# Nanobody edits against a 3-hydroxyacyl-ACP dehydratase

The target was 3-hydroxyacyl-ACP dehydratase from a Cyclobacteriaceae bacterium.

Target sequence: MTAIENLIPQRAPMIMIDDLVVASADKAVTKYRVKKNNVFLTDNGYFNESGLVENIAQTAAAQAGYMAHVNGISPAVGFIAAINALEVYDLPCVNSTVETTVTVTNRVFDVVIIEGTVEQNEKLLCRCKMKIFIKPG

Starting nanobody (VHH), numbered sequentially: QVQLQESGGGLVQAGGSLRLSCAASGNIFLIPWIGWYRQAPGKEREFVAAINNLGITVYADSVKGRFTISRDNAKNTVYLQMNSLKPEDTAVYYCASENHDYWGQGTQVTVSS

A model of the two together, with the target as the first chain:
Amino acid sequence: MTAIENLIPQRAPMIMIDDLVVASADKAVTKYRVKKNNVFLTDNGYFNESGLVENIAQTAAAQAGYMAHVNGISPAVGFIAAINALEVYDLPCVNSTVETTVTVTNRVFDVVIIEGTVEQNEKLLCRCKMKIFIKPG
Amino acid sequence: QVQLQESGGGLVQAGGSLRLSCAASGNIFLIPWIGWYRQAPGKEREFVAAINNLGITVYADSVKGRFTISRDNAKNTVYLQMNSLKPEDTAVYYCASENHDYWGQGTQVTVSS
């Protein structure tokens, strides 16, 4: 059993995180090994920008799922409402592992604002801000 | 709850085109990813394509360059444009939400040689 499927709603082939390794009310860190059958791979074996965005969003979803679980409440469903300040410096190759950090910077009504970074071997691959809309339960 | 209904299947000669529609009863903007899957007789259901609420798309390798997924939020509909069809594309095509909670009933696509 993967703990991730208990924390996020996505199922194969749309799962873009492997492990939630840090989680608190305002921060989460995940790890992901880029699979060779990943739907976001480029023809030459790189995990593309859309894949990185989805990896960040699922890290935010995993953090929310974990916090709901430990607080004994039903997890809410969220989706990306906006992507801001996306900067991609490099793309990870197939079979390599990335570490993604999400920090919650604000919550306004049904919107959560996060800052996300993806790193590999202490090199920053990408950063962005996202607005996540939380579907009312 | 959201209900999904496929339409647009049929019989077409190899090299031809079809457009499938997936109509939703609810607001599809609130469904993060919606995708197309297909199942040929005696085979497992396989992923074809998906699109999210922002219009980001993904495709299975077997259909890249031939199929195009799109969405029309005003019509609450997701489309799959299938070009350069091959006999191996013959299957029942289903649309579904990414968590697999909502599935349509399927539409048959048959590609003759």
């Amino acid at each position: 059993m993967t703990a991730i499927e208990n924390l996020i709603p996505q199922r194969a082939p749309m799962i873009m995180i492997d492990d939630l390794v840090v989680a608190s009310a305002d921060k989460a860190v995940t790890k992901y090994r880029v699979k060779k059958n990943n739907v976001f791979l480029t023809d030459n074996g790189y995990f593309n920008e859309s894949g990185l965005v989805e990896n960040i969003a699922q890290t935010a979803a995993a953090q929310a799922g974990y916090m709901a679980h430990v607080n004994g409440i039903s997890p809410a469903v969220g989706f990306i409402a906006a992507i801001n300040a996306l900067e991609v410096y490099d793309l990870p190759c197939v079979n390599s592992t990335v570490e993604t950090t999400v920090t919650v910077t604000n919550r306004v009504f049904d919107v959560v604002i996060i800052e996300g970074t993806v790193e590999q071997n202490e090199k920053l691959l990408c950063r962005c801000k996202m607005k996540i809309f939380i579907k009312p339960g | 709850q959201v209900q999904l209904q496929e339409s647009g299947g049929g019989l077409v000669q190899a090299g031809g085109s079809l457009r499938l529609s997936c109509a939703a009863s609810g607001n599809i903007f609130l469904i993060p990813w919606i995708g197309w899957y297909r199942q040929a007789p005696g085979k497992e259901r396989e992923f074809v394509a998906a699109i999210n609420n922002l219009g980001i798309t993904v495709y299975a390798d077997s259909v890249k360059g031939r199929f195009t997924i799109s969405r029309d939020n005003a019509k609450n509909t997701v489309y799959l444009q299938m070009n350069s069809l091959k006999p191996e594309d013959t299957a029942v095509y289903y649309c579904a939400s990414e968590n697999h909670d909502y599935w349509g009933q399927g539409t048959q696509v048959t590609v003759s040689s």

All structures and binding effects described here were computed, and would need to be confirmed by experiment.

## Leu54Trp + His100Ser

The Leu54Trp + His100Ser mutant was a poorer predicted binder than the starting design, which remained the incumbent. Leu54 in CDR2 had rested against target Ile80 and Ile83, and His100 in CDR3 against target Arg11. The mutant could not be placed reliably on the target. Tryptophan may have been too bulky, or serine too small to replace the ring.

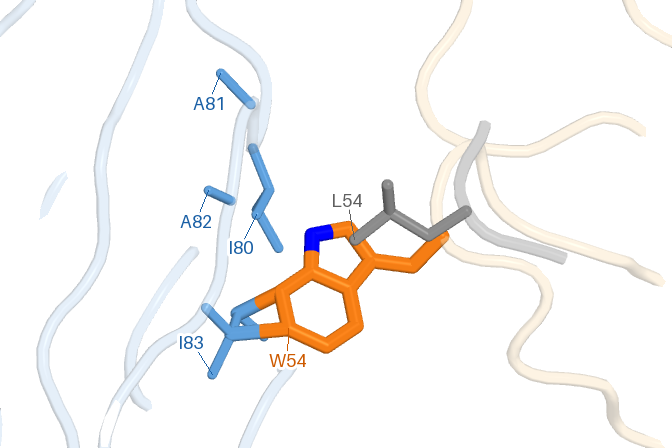
Leu54Trp near target Ile80 and Ile83, with the old side chain gray, the new one orange and target residues blue. Dashes in these pictures mark polar contacts in a single prediction; the text follows the consensus of the predictions, so the two can differ.

## Leu54Val + Tyr59Asn

With Leu54Val + Tyr59Asn, computed binding was essentially unchanged, and the incumbent was kept. The shorter valine still reached target Ile80 but lost Ile83, while CDR2 position 59 only grazed target Val39 with either side chain. A new salt bridge between binder Lys64 and target Asp43 may have offset the lost hydrophobic contact.

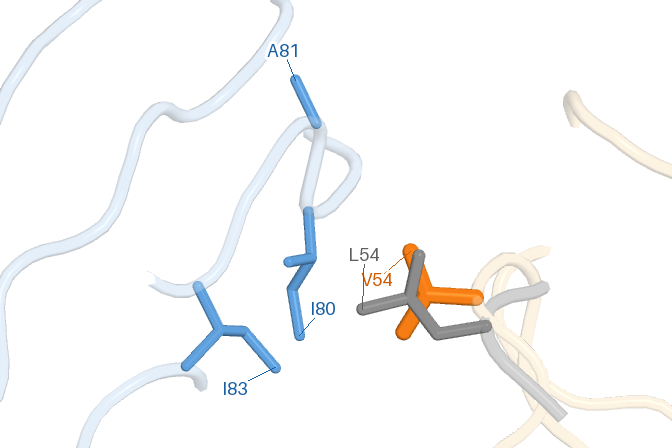
Leu54Val near target Ile80, Ala81 and Ile83.

## Pro32Tyr + Ile56Tyr

The modelled interface deteriorated with Pro32Tyr + Ile56Tyr, and neither edit was retained. Pro32 in CDR1 had lain against target Phe79, while Ile56 in CDR2 had only brushed target Phe40 and Ser50. The mutant's position on the target was uncertain. Either large ring could have caused crowding.

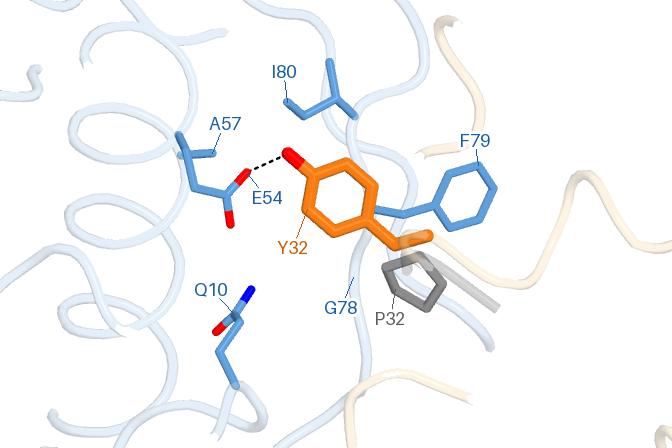
Pro32Tyr with target Gln10, Glu54, Gly78, Phe79 and Ile80.

## Asn53Ile

Asn53Ile was predicted to impair binding and was dropped. Asn53 in CDR2 had hydrogen-bonded to the backbone of target Ile80, in a strand. Isoleucine has no polar side-chain group to make that bond, which probably explains why no dependable binding geometry emerged.

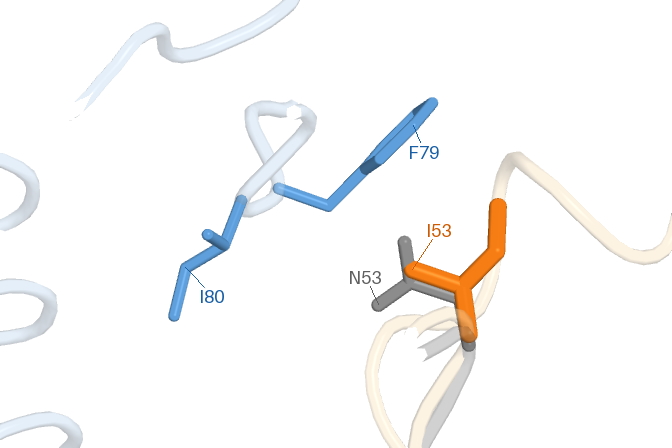
Asn53Ile beside target Phe79 and Ile80.

## Pro32Val + Val58Phe

The Pro32Val + Val58Phe mutant was less likely to bind, by the model, so the incumbent stood. Pro32 had contacted target Phe79, and Val58 in CDR2 had sat against target Val39 and Phe40. The new contacts could not be established. Losing proline's rigidity and overfilling the space at position 58 were both plausible causes.

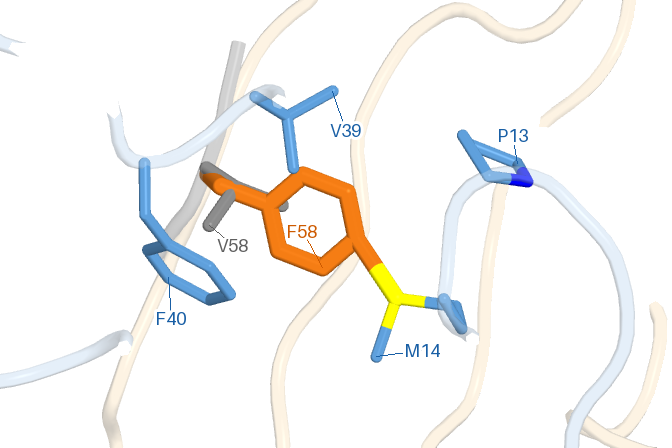
Val58Phe near target Pro13, Met14, Val39 and Phe40.

## Leu54Trp + Asn99Phe

Computed binding went down with Leu54Trp + Asn99Phe, and the pair was discarded. Leu54 had touched target Ile80 and Ile83, and Asn99 in CDR3 had touched target Pro9. The model did not settle on a complex. A second loss involving Trp54 cast suspicion on that residue, although it was never tested alone.

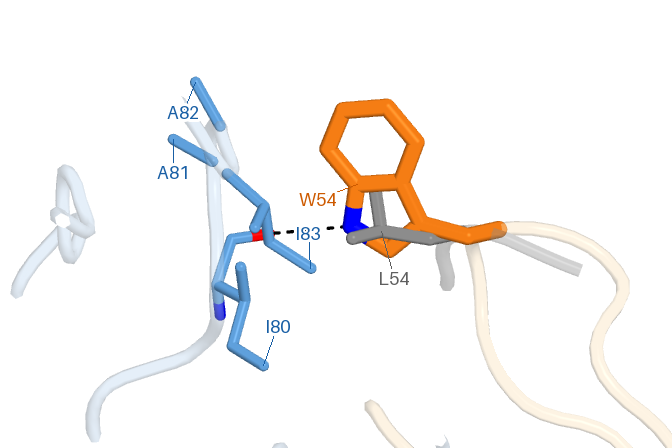
Leu54Trp alongside target Ile80, Ala81, Ala82 and Ile83.

## Trp33Asp

Trp33Asp gave a poorer predicted binder and was not kept. Trp33 in CDR1 had fitted against target Met14, Phe40 and Glu54, and hydrogen-bonded to that helical glutamate. No trustworthy placement was found for the mutant. Aspartate removed a broad nonpolar surface and a hydrogen-bond donor, and would probably have been repelled by target Glu54.

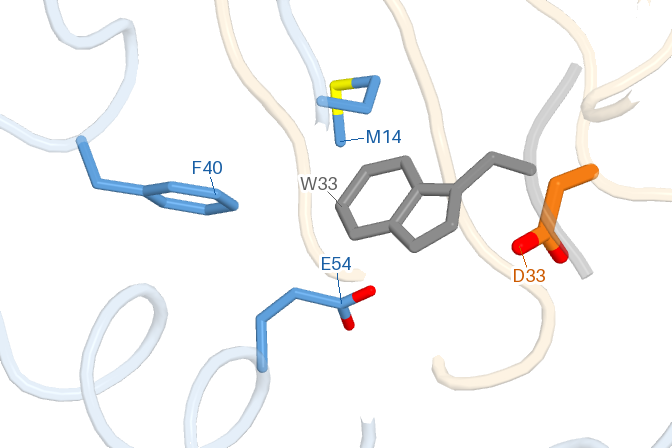
Trp33Asp, with the mutant laid onto the earlier design's pose, near target Met14, Phe40 and Glu54.

## Asp101Glu

Asp101Glu left the modelled interface about as good as before and was not carried forward. Neither side chain at this CDR3 position made a lasting contact with the target, so an extra methylene group with the same charge presumably had little to affect.

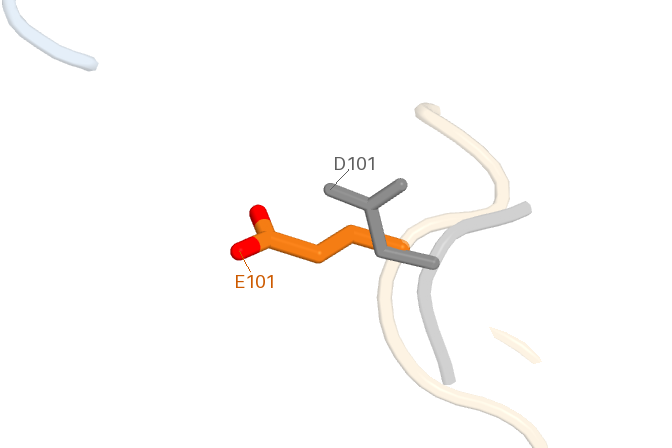
Asp101Glu, with no target residue close enough to be drawn.

## Asn53Val + Val58Ile

Asn53Val + Val58Ile was predicted to impair binding, leaving the incumbent in place. Valine could not reproduce the hydrogen bond from Asn53 to the target Ile80 backbone, and isoleucine added bulk against target Val39 and Phe40. The resulting complex was poorly defined. The lost bond may have been enough, as with Asn53Ile, so the effect of Ile58 remained unknown.

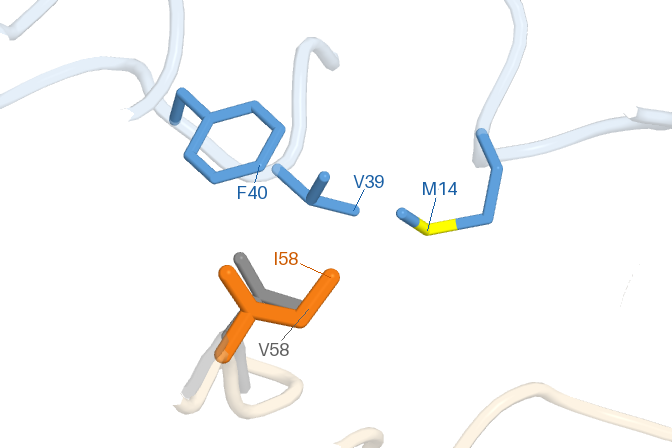
Val58Ile near target Met14, Val39 and Phe40.

## Glu98Phe

The modelled interface improved with Glu98Phe, and this mutant became the incumbent. Glu98 in CDR3 had contacted target Gln10. Phe98 instead lay against Pro13 and Met14 in the same target loop, and its backbone hydrogen-bonded to that of target Arg11. Binder Tyr37 also gained a contact with target Pro13 and a hydrogen bond to the target Ala12 backbone. This nonpolar patch apparently suited an aromatic ring better than a carboxylate.

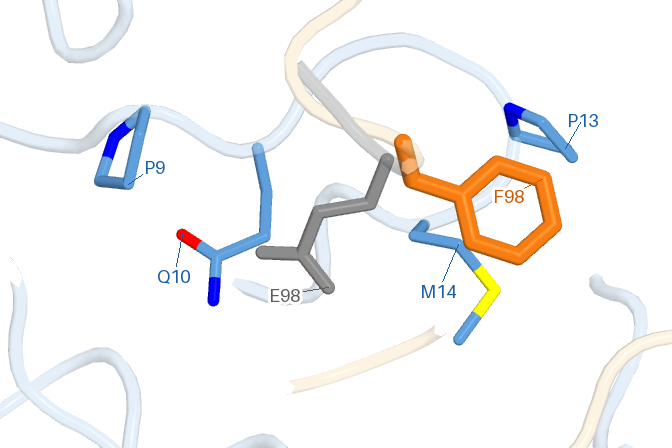
Glu98Phe with target Pro9, Gln10, Pro13 and Met14.

## His100Tyr

His100Tyr made the nanobody more likely to bind, by the model, and joined Phe98 in the incumbent. Histidine had touched only target Arg11. Tyrosine touched both Arg11 and Pro9, and formed a backbone-to-backbone hydrogen bond with the latter. Binder Asp101 also came into contact with target Arg11, although binder Tyr37 lost target Pro13. The larger ring probably helped seat CDR3 along the target loop.

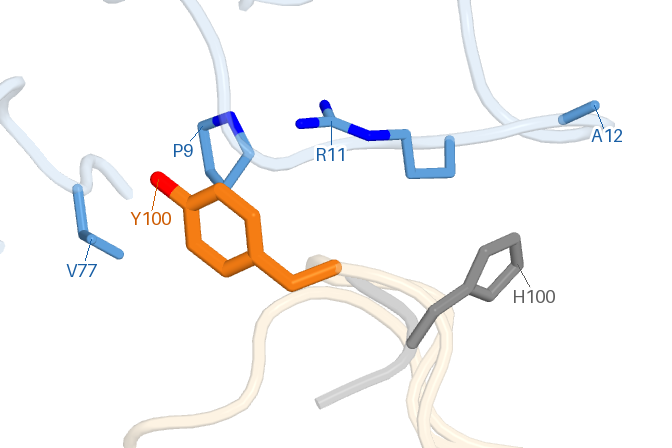
His100Tyr near target Pro9, Arg11, Ala12 and Val77.

## Asn53Met

With Asn53Met, computed binding went down, and asparagine was retained. Methionine leaned on target Phe79 but gave up the hydrogen bond to the target Ile80 backbone, while binder Leu30 lost its own contact with that phenylalanine. Nonpolar contact here seemed a poor substitute for the polar bond.

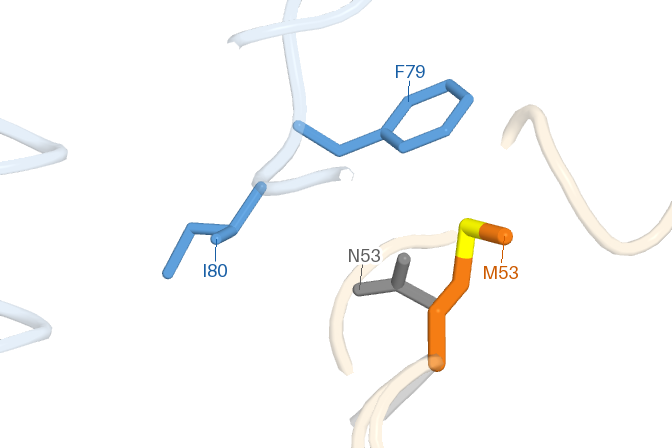
Asn53Met beside target Phe79 and Ile80.

## Asn53Phe + Tyr100Leu

The Asn53Phe + Tyr100Leu mutant was a far poorer predicted binder than the incumbent and was rejected. It removed both the side chain that bonded to the target Ile80 backbone and the ring that lay against target Pro9 and Arg11. No convincing arrangement of the two proteins resulted, and the loss could not be divided between the edits.

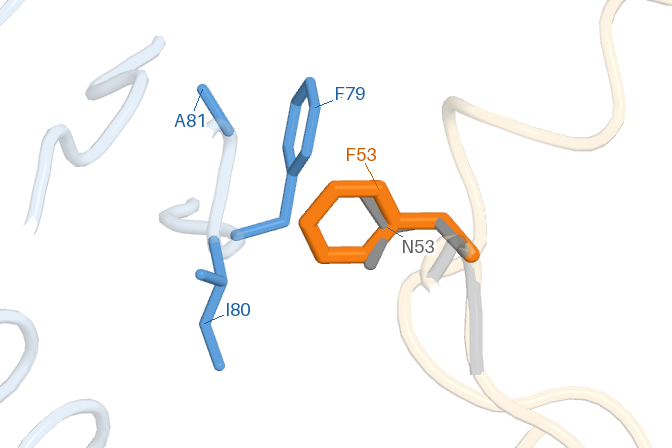
Asn53Phe, with the mutant laid onto the earlier design's pose, near target Phe79, Ile80 and Ala81.

## Tyr100Lys

Tyr100Lys was predicted to impair binding, so tyrosine stayed. Lysine preserved the contact and backbone hydrogen bond with target Pro9, but replaced the ring's contact with target Arg11 with a nearby positive charge. Repulsion and lost packing were the likely costs, and the backbone bond alone did not appear to account for tyrosine's advantage.

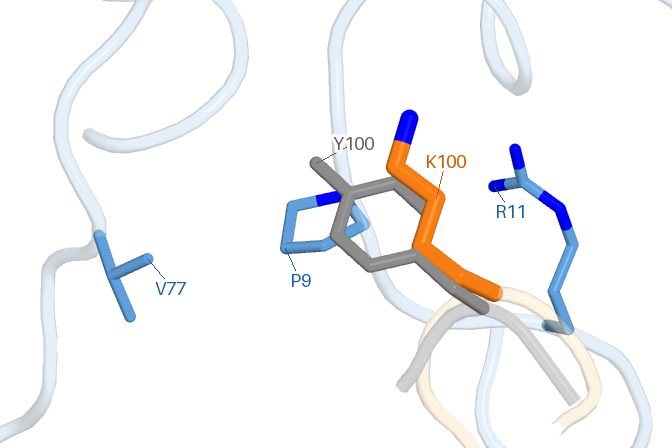
Tyr100Lys near target Pro9, Arg11 and Val77.

## Phe29Tyr + Leu54Ile

Computed binding went up with Phe29Tyr + Leu54Ile, and both edits entered the incumbent. Tyr29 in CDR1 met target Phe79 as phenylalanine had, and Ile54 kept leucine's contacts with target Ile80 and Ile83. These unchanged contacts did not explain the gain, and neither edit could be credited separately.

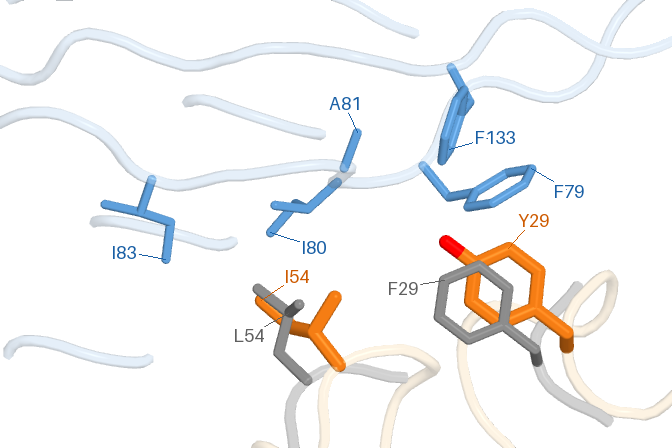
Leu54Ile and Phe29Tyr with target Phe79, Ile80, Ile83 and Phe133.

## Pro32Gln + Asn99Tyr

The modelled interface improved greatly with Pro32Gln + Asn99Tyr, which gave a new incumbent. Asn99 had touched only target Pro9. Tyr99 reached target Pro9, Gln10 and Val77, and hydrogen-bonded to Gln10 and the Gly78 backbone, bridging a target loop and strand. Pro32 had by then contacted target Val77 and Phe79, whereas Gln32 kept only Phe79.

Elsewhere, binder Tyr29 gained target Lys135, while binder Leu30 and Asn53 lost contact with target Phe79. The contacts suggested an important role for Tyr99, but the paired edits left each one's share open.

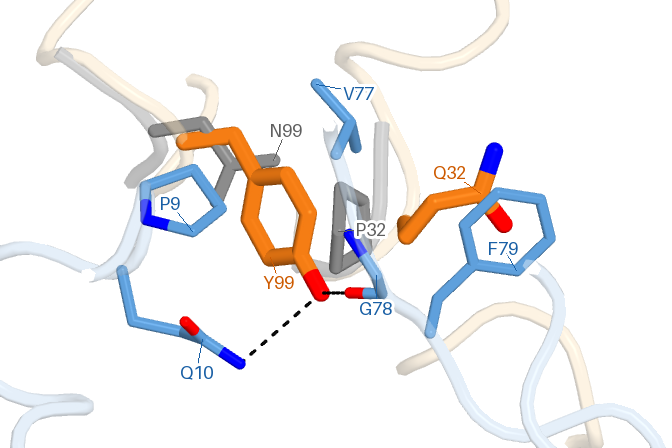
Asn99Tyr and Pro32Gln with target Pro9, Gln10, Val77, Gly78 and Phe79.

## Val58Met

Val58Met made the nanobody much less likely to bind, by the model, and was dropped. Methionine touched target Val39 and Phe40 just as valine had, so the contacts did not account for the large loss. A tight site favoring a compact side chain was one possibility, consistent with the paired mutants carrying Phe58 or Ile58.

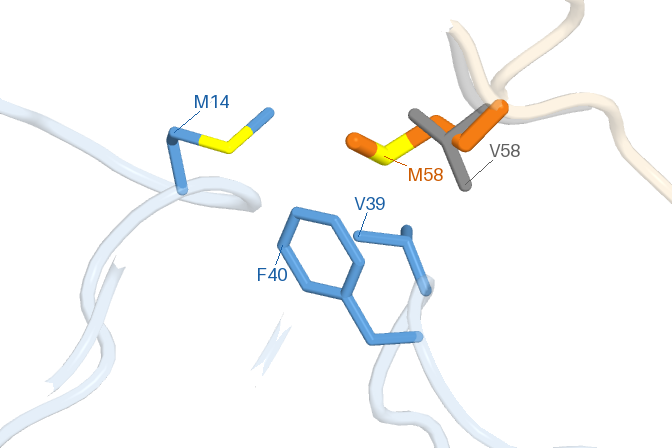
Val58Met near target Met14, Val39 and Phe40.

## Tyr99Val

Computed binding fell sharply with Tyr99Val, and the incumbent was kept. Valine retained only the contact with target Pro9, losing Gln10, Val77 and both hydrogen bonds. Binder Gln32 took up a bond to the target Gly78 backbone, and binder Phe47 and Asn53 gained contacts with target Met14 and Phe79, respectively, but these did not compensate. This single edit showed that Tyr99 mattered in the model, probably through both its reach and its hydroxyl group.

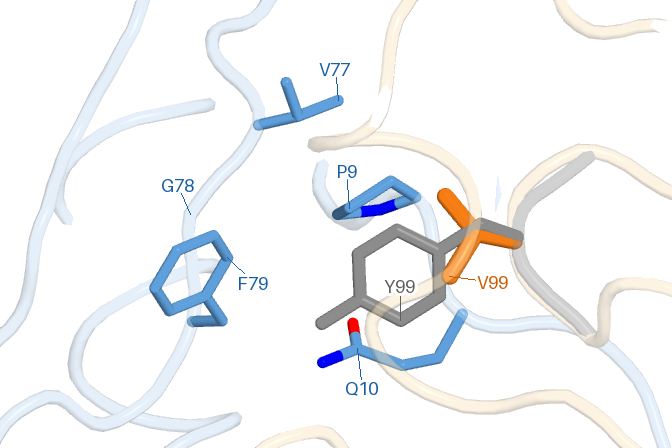
Tyr99Val with target Pro9, Gln10, Val77, Gly78 and Phe79.

## The resulting design

The best design combined Phe29Tyr + Pro32Gln + Leu54Ile + Glu98Phe + Asn99Tyr + His100Tyr. It was a far better predicted binder than the starting nanobody, and its interface was modelled with confidence.

Final sequence: QVQLQESGGGLVQAGGSLRLSCAASGNIYLIQWIGWYRQAPGKEREFVAAINNIGITVYADSVKGRFTISRDNAKNTVYLQMNSLKPEDTAVYYCASFYYDYWGQGTQVTVSS

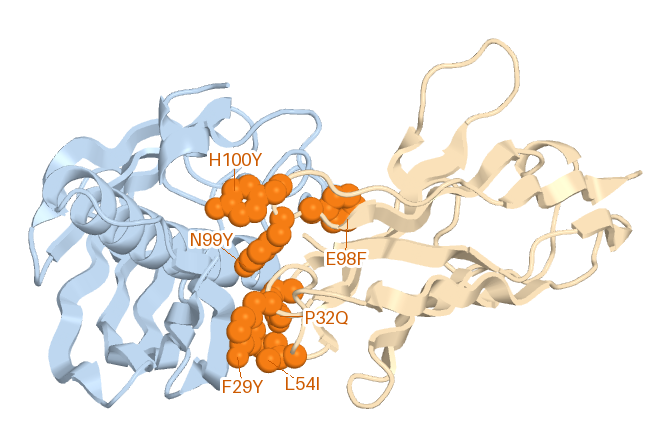
The whole final complex, with the target pale blue, the binder pale orange and side chains that differ from the start shown as orange spheres.

## What the predictions favored for this target

The predictions favored three consecutive aromatic residues in CDR3, set along the target loop from Pro9 to Met14. Binder Phe98 covered target Pro13 and Met14, and binder Tyr100 lay against target Pro9 and Arg11, each adding a backbone hydrogen bond. Between them, Tyr99 supplied a long ring with a polar tip, linking that loop to target Val77 and Gly78.

The model also favored keeping three original binder residues: Trp33 for its broad surface and bond to target Glu54, Asn53 for its bond to the target Ile80 backbone, and the compact Val58 against target Val39 and Phe40. Framework Phe47 added contact with target Pro13 and Val39. With less certainty, because the edits were paired, a medium-sized aliphatic residue at binder position 54 suited target Ile80 and Ile83, while binder Tyr29 and Gln32 were accommodated against target Phe79.

The predictions argued against nonpolar replacements for binder Asn53, an acid at position 33 near target Glu54, a positive charge at position 100 beside target Arg11, and a short nonpolar side chain at position 99. Methionine at position 58 was strongly disfavored, while the case against other larger residues there, and against tryptophan at position 54, rested only on double mutants.